Q: Which surface does this 75-residue minibinder cover on its target, the HTH-type transcriptional repressor YtrA?

Target: MAAESAAVEFRIDRRSGVATYLQIVQQTKQALRLGVLEPGDRLPTAREVVEATAINPNTVLKAYRELEREGLVEARRGLGTFVRRTLGGAPDATAADAPLRTELADWARRARAAGLERDDVGALFTAVLDSTYGTNGMNSTNGTNGTDSAGRSHEGDQER

Starting binder: PSPRFLRMLERARQRPEPALEPPDDPDRPPAVYRLPLDRSPEQIEAIIRRFFAMEGLSEEDAEAYMRYLALRRAQ

Modelled complex:
Amino acid sequence: MAAESAAVEFRIDRRSGVATYLQIVQQTKQALRLGVLEPGDRLPTAREVVEATAINPNTVLKAYRELEREGLVEARRGLGTFVRRTLGGAPDATAADAPLRTELADWARRARAAGLERDDVGALFTAVLDSTYGTNGMNSTNGTNGTDSAGRSHEGDQER
Amino acid sequence: PSPRFLRMLERARQRPEPALEPPDDPDRPPAVYRLPLDRSPEQIEAIIRRFFAMEGLSEEDAEAYMRYLALRRAQ
Repeated sequence: MAAESAAVEFRIDRRSGVATYLQIVQQTKQALRLGVLEPGDRLPTAREVVEATAINPNTVLKAYRELEREGLVEARRGLGTFVRRTLGGAPDATAADAPLRTELADWARRARAAGLERDDVGALFTAVLDSTYGTNGMNSTNGTNGTDSAGRSHEGDQER
Repeated sequence: PSPRFLRMLERARQRPEPALEPPDDPDRPPAVYRLPLDRSPEQIEAIIRRFFAMEGLSEEDAEAYMRYLALRRAQ
């Protein structure tokens, strides 16, 4: 085993329909969200990933270039690829996700109560995402329906 | 403890180093995240709780996992 084991052990599913390099990108971003990866940490080398997953090393390099393009990692010649910054400022990232996770869980329970099967719920969620991200190519960030329903501060949990 | 957690725990016992390995997912296998044991106990706990929340595992299961890690490190 290398002297410092990599924090993320990638797992690739070639039958999932998700491009292999994108799976690596998504798993790296997840490690950043969890706090398993922090700035200065090293990503596995392409060779280490190939040993674990048997994928083409150029696919790993493609994934790492995408992460670098997004500003999350940087290559250091002869030393490897390192985390440059985390996603969204780690202390607040979990706080930003918690309300949305709660709303989504509520939504899923209501969908199940309405009689939707799991596959139907998945299809519905995908359609909502497509409507939000795929059909509004000219979108303003809040163009279709004003997001002004927030404003009731008395319902939000107080903060310290 | 939930059956999903028990399967996760069984796999964790097989690993030489502590790690977070999601329960079996018939659609795709997710990544394994090695716990950075050089961090404070509070940071490690936060990582574990975030992981269990993301995987839909209960907070009770997260507590059981933290007890398992404490016992494992004591040996």

A: A long binder loop runs along the target's N-terminal stretch, from Ser5 to Asp13. That loop and the binder's second helix also cover a target helix bearing Gln27, Gln30 and Leu34, and the following loop of Gly35, Val36, Glu38 and Asp41. All structures and binding effects here are computed, so experiments might show something different. The starting binder is the first baseline.

Q: Binder Tyr33 rests against target Val8, Gln30, Ala31, Leu34 and Val36, and binder Ile47 against target Gly35 and Val36. Do Tyr33His and Ile47Pro push predicted affinity up or down?

A: Down, sharply. No reliable bound structure emerges. Histidine is smaller and more polar for this largely nonpolar patch, and proline may disrupt the second helix. Either could be responsible.

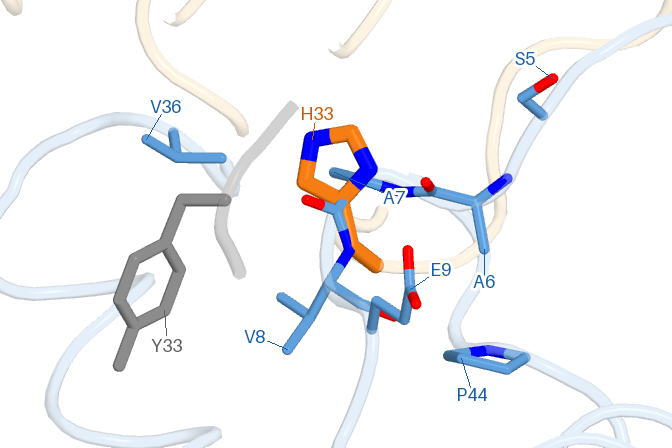
Tyr33His overlaid on the baseline pose near target Val8, Glu9 and Val36, with the old side chain gray, the new one orange and target residues blue. Throughout, dashed lines are the polar contacts of just the one model drawn; the text counts only contacts that most of the models share.

Q: Binder Glu21 grazes target Arg11, and binder Arg28 lies against target Asp13. What is the expected effect of Glu21Asp with Arg28His?

A: They are expected to diminish binding greatly, leaving its geometry uncertain. Both side chains shorten and position 28 loses most of its charge, but such modest contacts hardly explain so large a drop.

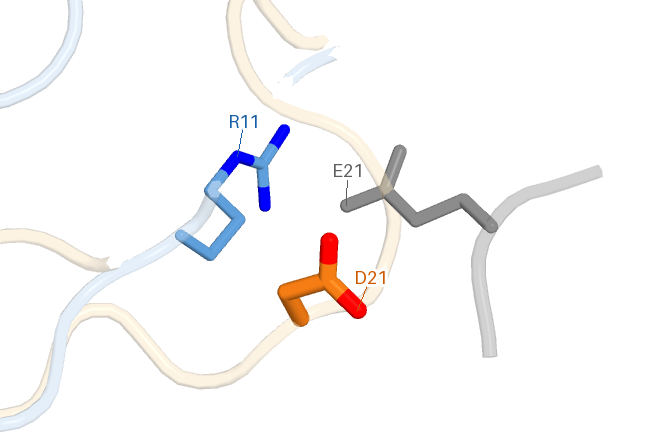
Glu21Asp overlaid on the baseline pose near target Arg11.

Q: Binder Ala31 sits against target Gln27. If we introduce Ala31Glu, should we expect improvement?

A: No, expect a steep decline. The binder has no dependable placement. A long, charged side chain probably fits poorly where a methyl group meets the target helix.

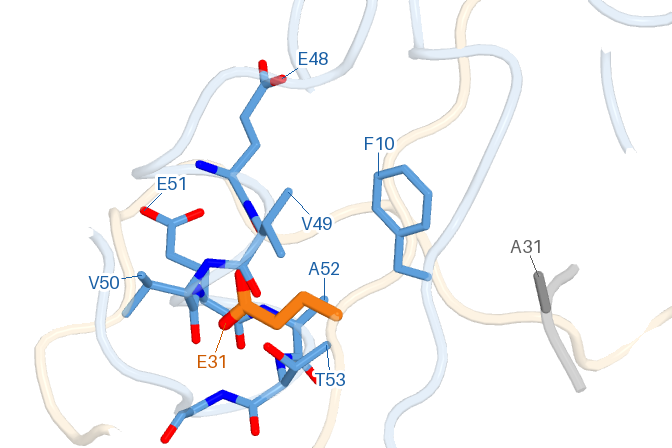
Ala31Glu overlaid on the baseline pose, with target Phe10, Glu48 and Glu51 among the residues drawn.

Q: Binder Val32 contacts target Glu9, including a hydrogen bond between backbones. Binder Arg39 hydrogen-bonds to the backbone of target Gly35 and Val36 and forms salt bridges with Glu38 and Asp41. Do Val32Trp and Arg39Tyr improve or spoil predicted binding?

A: They spoil it badly, and no convincing complex forms. Tyrosine cannot supply the salt bridges, while tryptophan may crowd the paired backbones.

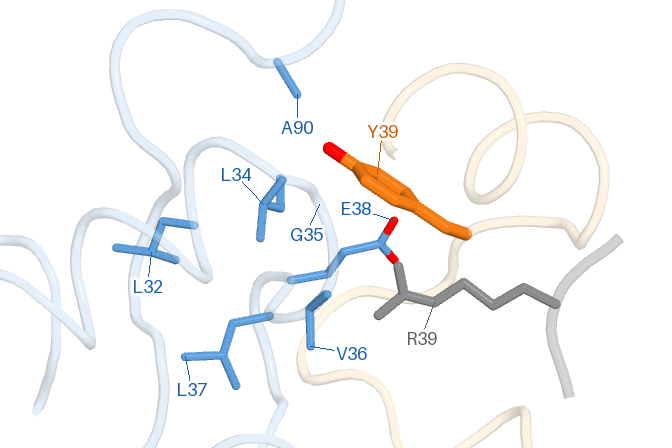
Arg39Tyr overlaid on the baseline pose near target Gly35, Val36 and Glu38.

Q: Binder Arg50 lies on target Leu34 and hydrogen-bonds to its backbone. How does predicted binding shift, if at all, with Arg50Thr?

A: It shifts far downward, with no trustworthy pose. Threonine is probably too short to cover the leucine or reach its backbone at the end of the target helix.

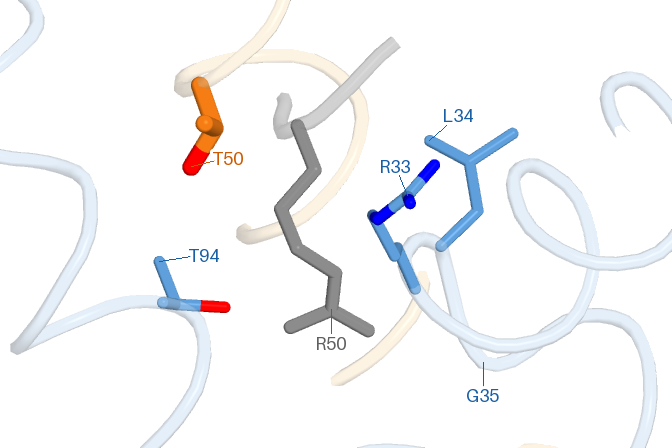
Arg50Thr overlaid on the baseline pose near target Arg33, Leu34 and Gly35.

Q: Does Arg39Leu alone, at the binder arginine that holds target Gly35, Val36, Glu38 and Asp41, move predicted affinity up or down?

A: Down, a long way. The bound arrangement becomes uncertain. Leucine offers neither charge nor side-chain hydrogen bonds, which suggests this site needs the polar tip of arginine.

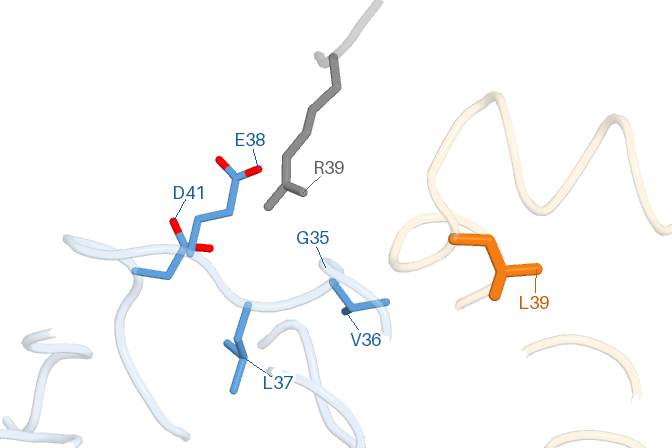
Arg39Leu overlaid on the baseline pose near target Val36, Glu38 and Asp41.

Q: What is the expected effect of Ala31Ser, beside target Gln27, together with Arg39Lys at that same acidic loop?

A: They are expected to diminish binding. Binder Ser31 still meets target Gln27. Lys39 touches target Val36 and pairs with Glu38, but loses Asp41 and the backbone hydrogen bonds. Binder Arg34 also stops resting on target Ser5. Charge alone seems an incomplete replacement for arginine's branched tip, though the serine may contribute.

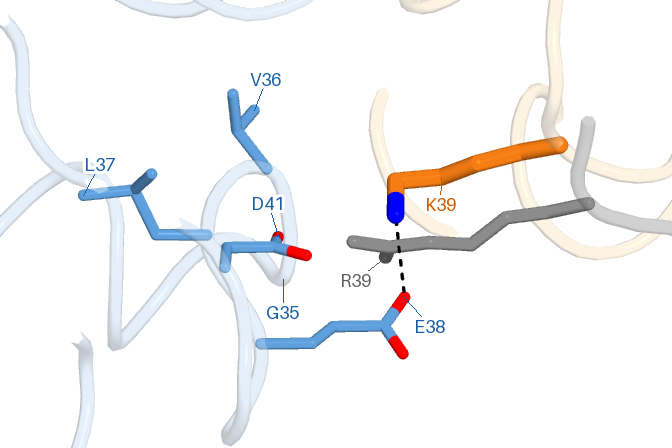
Arg39Lys with target Gly35, Val36, Glu38 and Asp41.

Q: Binder Glu17 brushes target Ser5, and binder Arg50 holds target Leu34. Should we expect improvement from Glu17Trp with Arg50Asp?

A: No, expect a severe decline, without a settled pose. Aspartate is short and cannot donate arginine's hydrogen bond. That fits the threonine result, although the tryptophan's share is unknown.

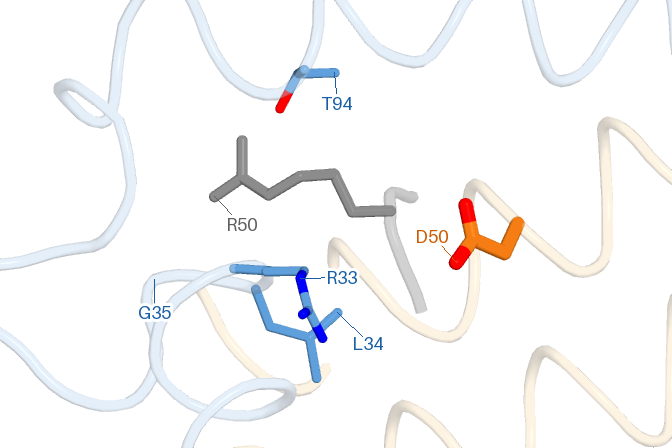
Arg50Asp overlaid on the baseline pose near target Arg33, Leu34 and Gly35.

Q: Binder Pro36 just reaches target Val36, and binder Ile47 covers target Gly35 and Val36. Do Pro36Leu and Ile47Val improve or spoil predicted binding?

A: They spoil it severely, and the binder cannot be placed reliably. Valine may leave a gap, or losing proline may loosen the loop leading to binder Arg39.

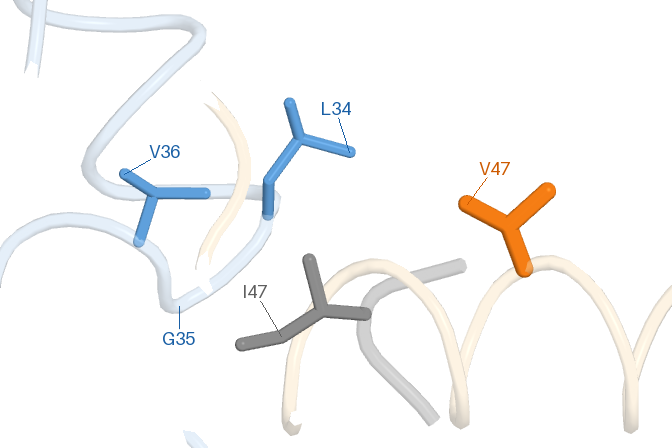
Ile47Val overlaid on the baseline pose near target Leu34, Gly35 and Val36.

Q: Binder Arg15 forms a salt bridge with target Glu9, close to the like-charged target Arg11. Binder Tyr33 fills the patch around target Val8. How does predicted binding shift with Arg15Lys and Tyr33Leu?

A: Far downward. Lys15 loses the salt bridge but stays near target Arg11. Leu33 keeps target Val8 and Val36 but gives up Gln30, Ala31 and Leu34, and binder Arg34 no longer lies against target Ser5. Leucine seems too small to span the patch, though both substitutions remove contacts.

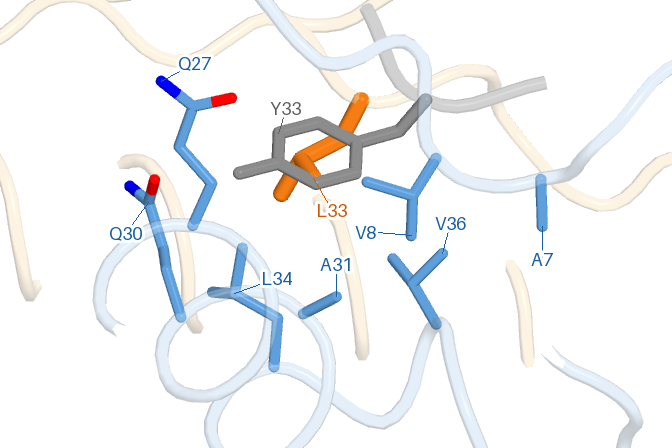
Tyr33Leu with target Val8, Gln30, Ala31, Leu34 and Val36.

Q: Binder Arg72, in the third helix, has no lasting contact with the target. Does Arg72Trp push predicted affinity up or down?

A: Up, and this variant becomes the baseline. Trp72 makes no lasting contact either, so the interface does not explain the gain. An effect on the binder's own fold is possible.

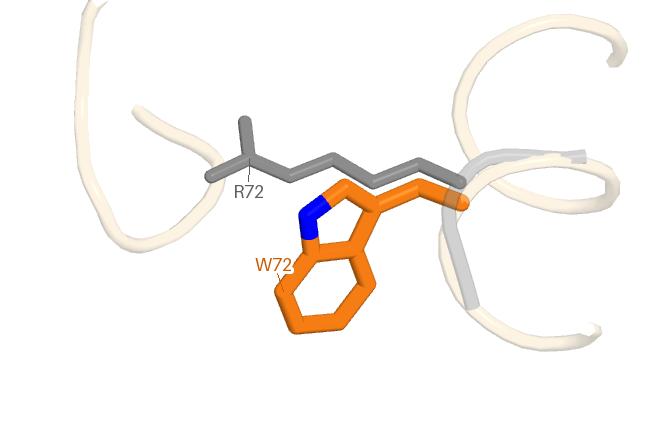
Arg72Trp with the previous binder overlaid on the new pose and no target residue near enough to draw.

Q: Binder Val32 pairs with target Glu9, and binder Met54 lies across target Gln30 and Leu34. What is the expected effect of Val32Ser with Met54Leu?

A: They are expected to diminish binding greatly, and no credible pose remains. Serine favors an extended backbone less than valine does, and branched leucine may fit worse than flexible methionine. Their effects cannot be separated.

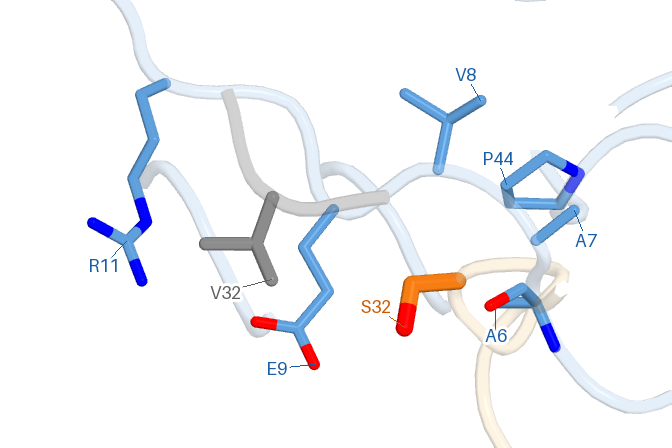
Val32Ser overlaid on the baseline pose near target Ala7, Val8 and Glu9.

Q: Binder Arg15 pairs with target Glu9, while binder Gln43 only skims target Glu38. If we introduce Arg15Ser and Gln43Arg, should we expect improvement?

A: No, expect a decline. Arg43 gains a salt bridge with target Glu38, but Ser15 loses steady contact, and binder Pro29 stops resting on target Arg11. The losses may outweigh the new pairing.

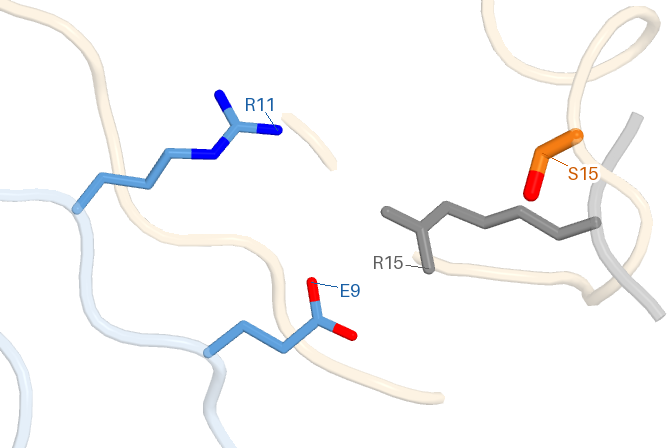
Arg15Ser with target Glu9 and Arg11.

Q: Does Arg15Ser, again at the partner of target Glu9, improve or spoil predicted binding alongside Met54Val, over target Gln30 and Leu34?

A: The pair spoils it. Ser15 is again disengaged, and binder Pro29 again eases off target Arg11. Val54 loses target Leu34 and scarcely reaches Gln30. The shared serine is a suspect, but valine also looks too short.

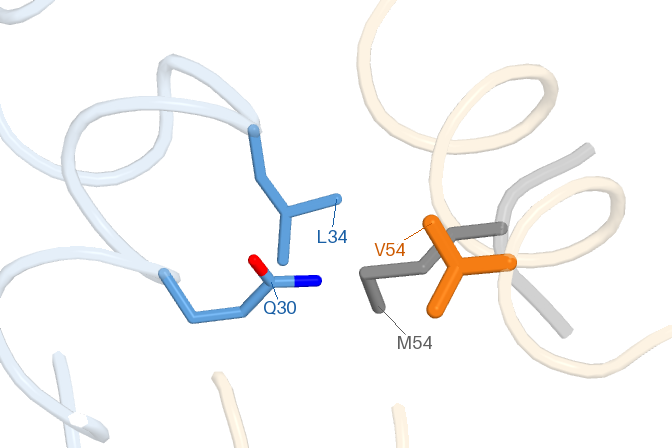
Met54Val with target Gln30 and Leu34.

Q: Binder Pro30 lightly touches target Arg11, as binder Gln43 does target Glu38. How does predicted binding shift with Pro30Gly and Gln43Arg?

A: Upward, and both join Trp72 in the baseline. Gly30 grazes target Arg11 and Gln27, and Arg43 bridges to target Glu38, this time with binder Arg15 retained. The extra charge plausibly suits the acidic loop, and glycine may let the binder loop settle, but neither is tested alone.

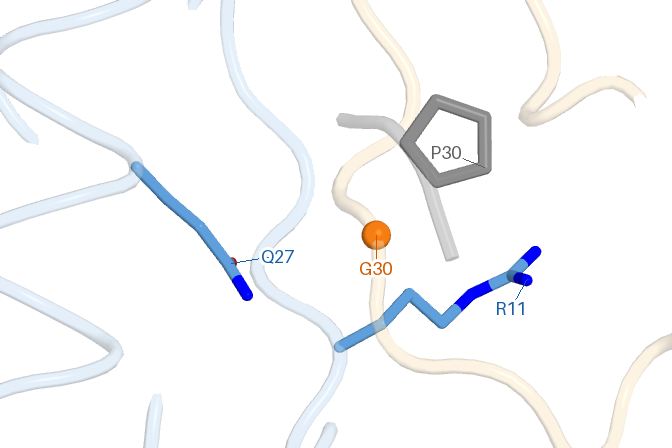
Pro30Gly with target Arg11 and Gln27.

Q: Binder Ala31 meets target Gln27, and binder Arg43 now pairs with target Glu38. Do Ala31Pro and Arg43Lys move predicted affinity up or down?

A: Up, and both are carried forward. Pro31 and Lys43 keep those same contacts, while binder Arg50 gains one with target Pro91. Proline is compact and uncharged, unlike the earlier glutamate, and may steady the loop, though lysine could share the credit.

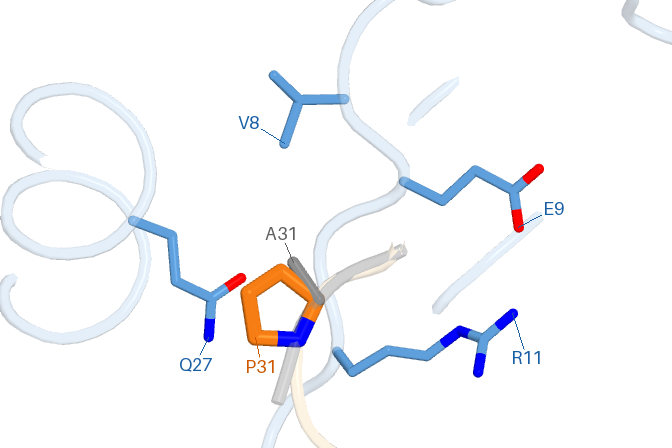
Ala31Pro with the previous binder overlaid on the new pose, near target Val8, Glu9, Arg11 and Gln27.

Q: On this baseline, what is the expected effect of Arg39Ile, at the binder arginine spanning target Gly35, Val36, Glu38 and Asp41?

A: It is expected to diminish binding greatly. The binder adopts a different pose, and Ile39 has no steady partner. Even with binder Lys43 pairing with target Glu38 in the baseline, arginine's polar network seems necessary.

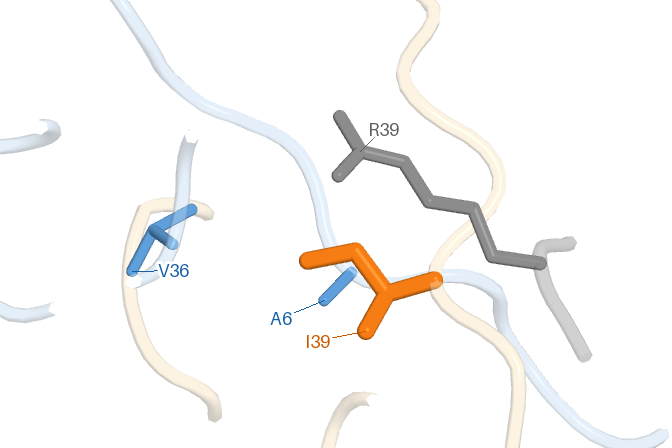
Arg39Ile with the previous binder overlaid on the new pose, near target Ala6 and Val36.

Q: Binder Pro29 now only brushes target Arg11, Ile12 and Asp13. Should we expect improvement from Pro29Val?

A: No, expect no meaningful change, so the baseline stays. Val29 settles against target Asp13, while binder Arg50 loses its contact with target Pro91. This edge position seems to tolerate either small nonpolar residue.

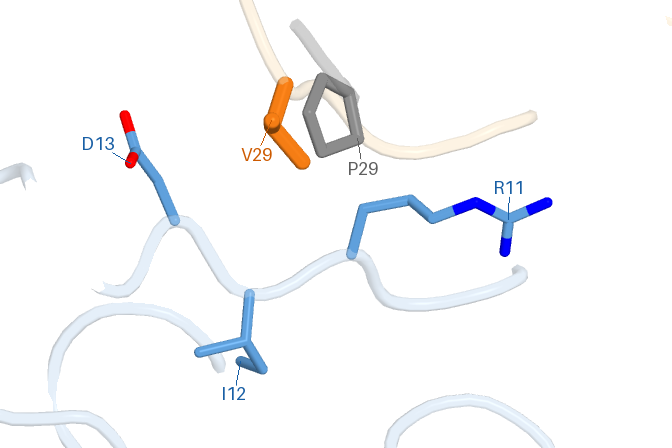
Pro29Val with target Arg11, Ile12 and Asp13.

Q: Binder Lys43 pairs with target Glu38, and binder Phe51 rests on target Leu34. Do Lys43Arg and Phe51Tyr improve or spoil predicted binding?

A: They seem to do neither, and are not kept. Both contacts persist, and binder Tyr33 gains a hydrogen bond to the backbone of target Gln27. Keeping a positive charge and an aromatic ring appears sufficient here.

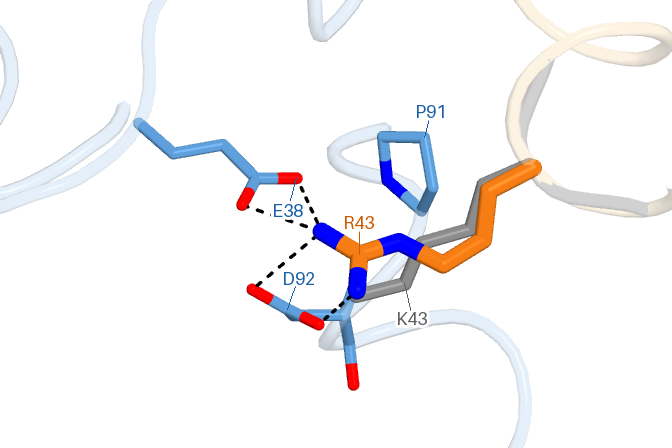
Lys43Arg with the previous binder overlaid on the new pose, near target Glu38, Pro91 and Asp92.

Q: Which design comes out best overall?

A: The one carrying Pro30Gly, Ala31Pro, Gln43Lys and Arg72Trp. It is predicted to bind far better than the start, with a confidently modelled interface.

Final binder: PSPRFLRMLERARQRPEPALEPPDDPDRPGPVYRLPLDRSPEKIEAIIRRFFAMEGLSEEDAEAYMRYLALWRAQ

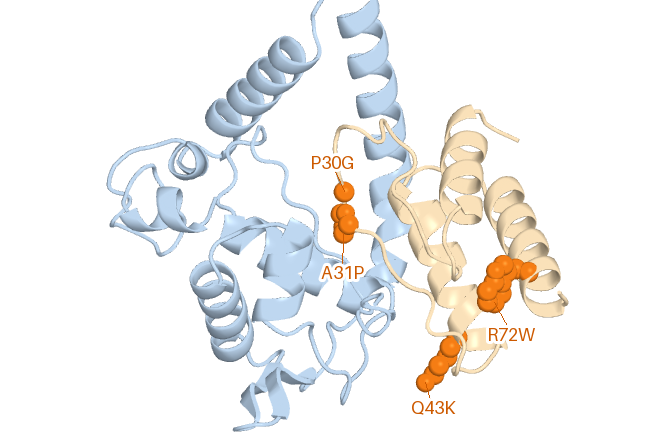
The final complex, with the target pale blue, the binder pale orange and side chains that differ from the start as orange spheres.

Q: What does this target want from a binder?

A: The predictions favor arginine at binder position 39, reaching the backbone of target Gly35 and Val36 as well as Glu38 and Asp41, with lysine or arginine at 43 also facing Glu38. They favor binder Arg50 on target Leu34 and its backbone, within a nonpolar cover of Tyr33, Ile47, Met54 and an aromatic residue at 51.

Binder Val32 and Arg34 pair backbones with target Glu9 and Ala7, and binder Arg15 adds a salt bridge to Glu9. Beside target Gln27, the favored binder residues are Gly30 and a compact Pro31. Binder Trp72 helps for reasons the contacts leave open.

The single substitutions argue most clearly against a nonpolar residue at binder position 39, a short one at 50 and glutamate at 31. Shrinking binder residues 15, 33, 47 or 54, or replacing Val32, also looks unfavorable, although that evidence comes only from paired substitutions.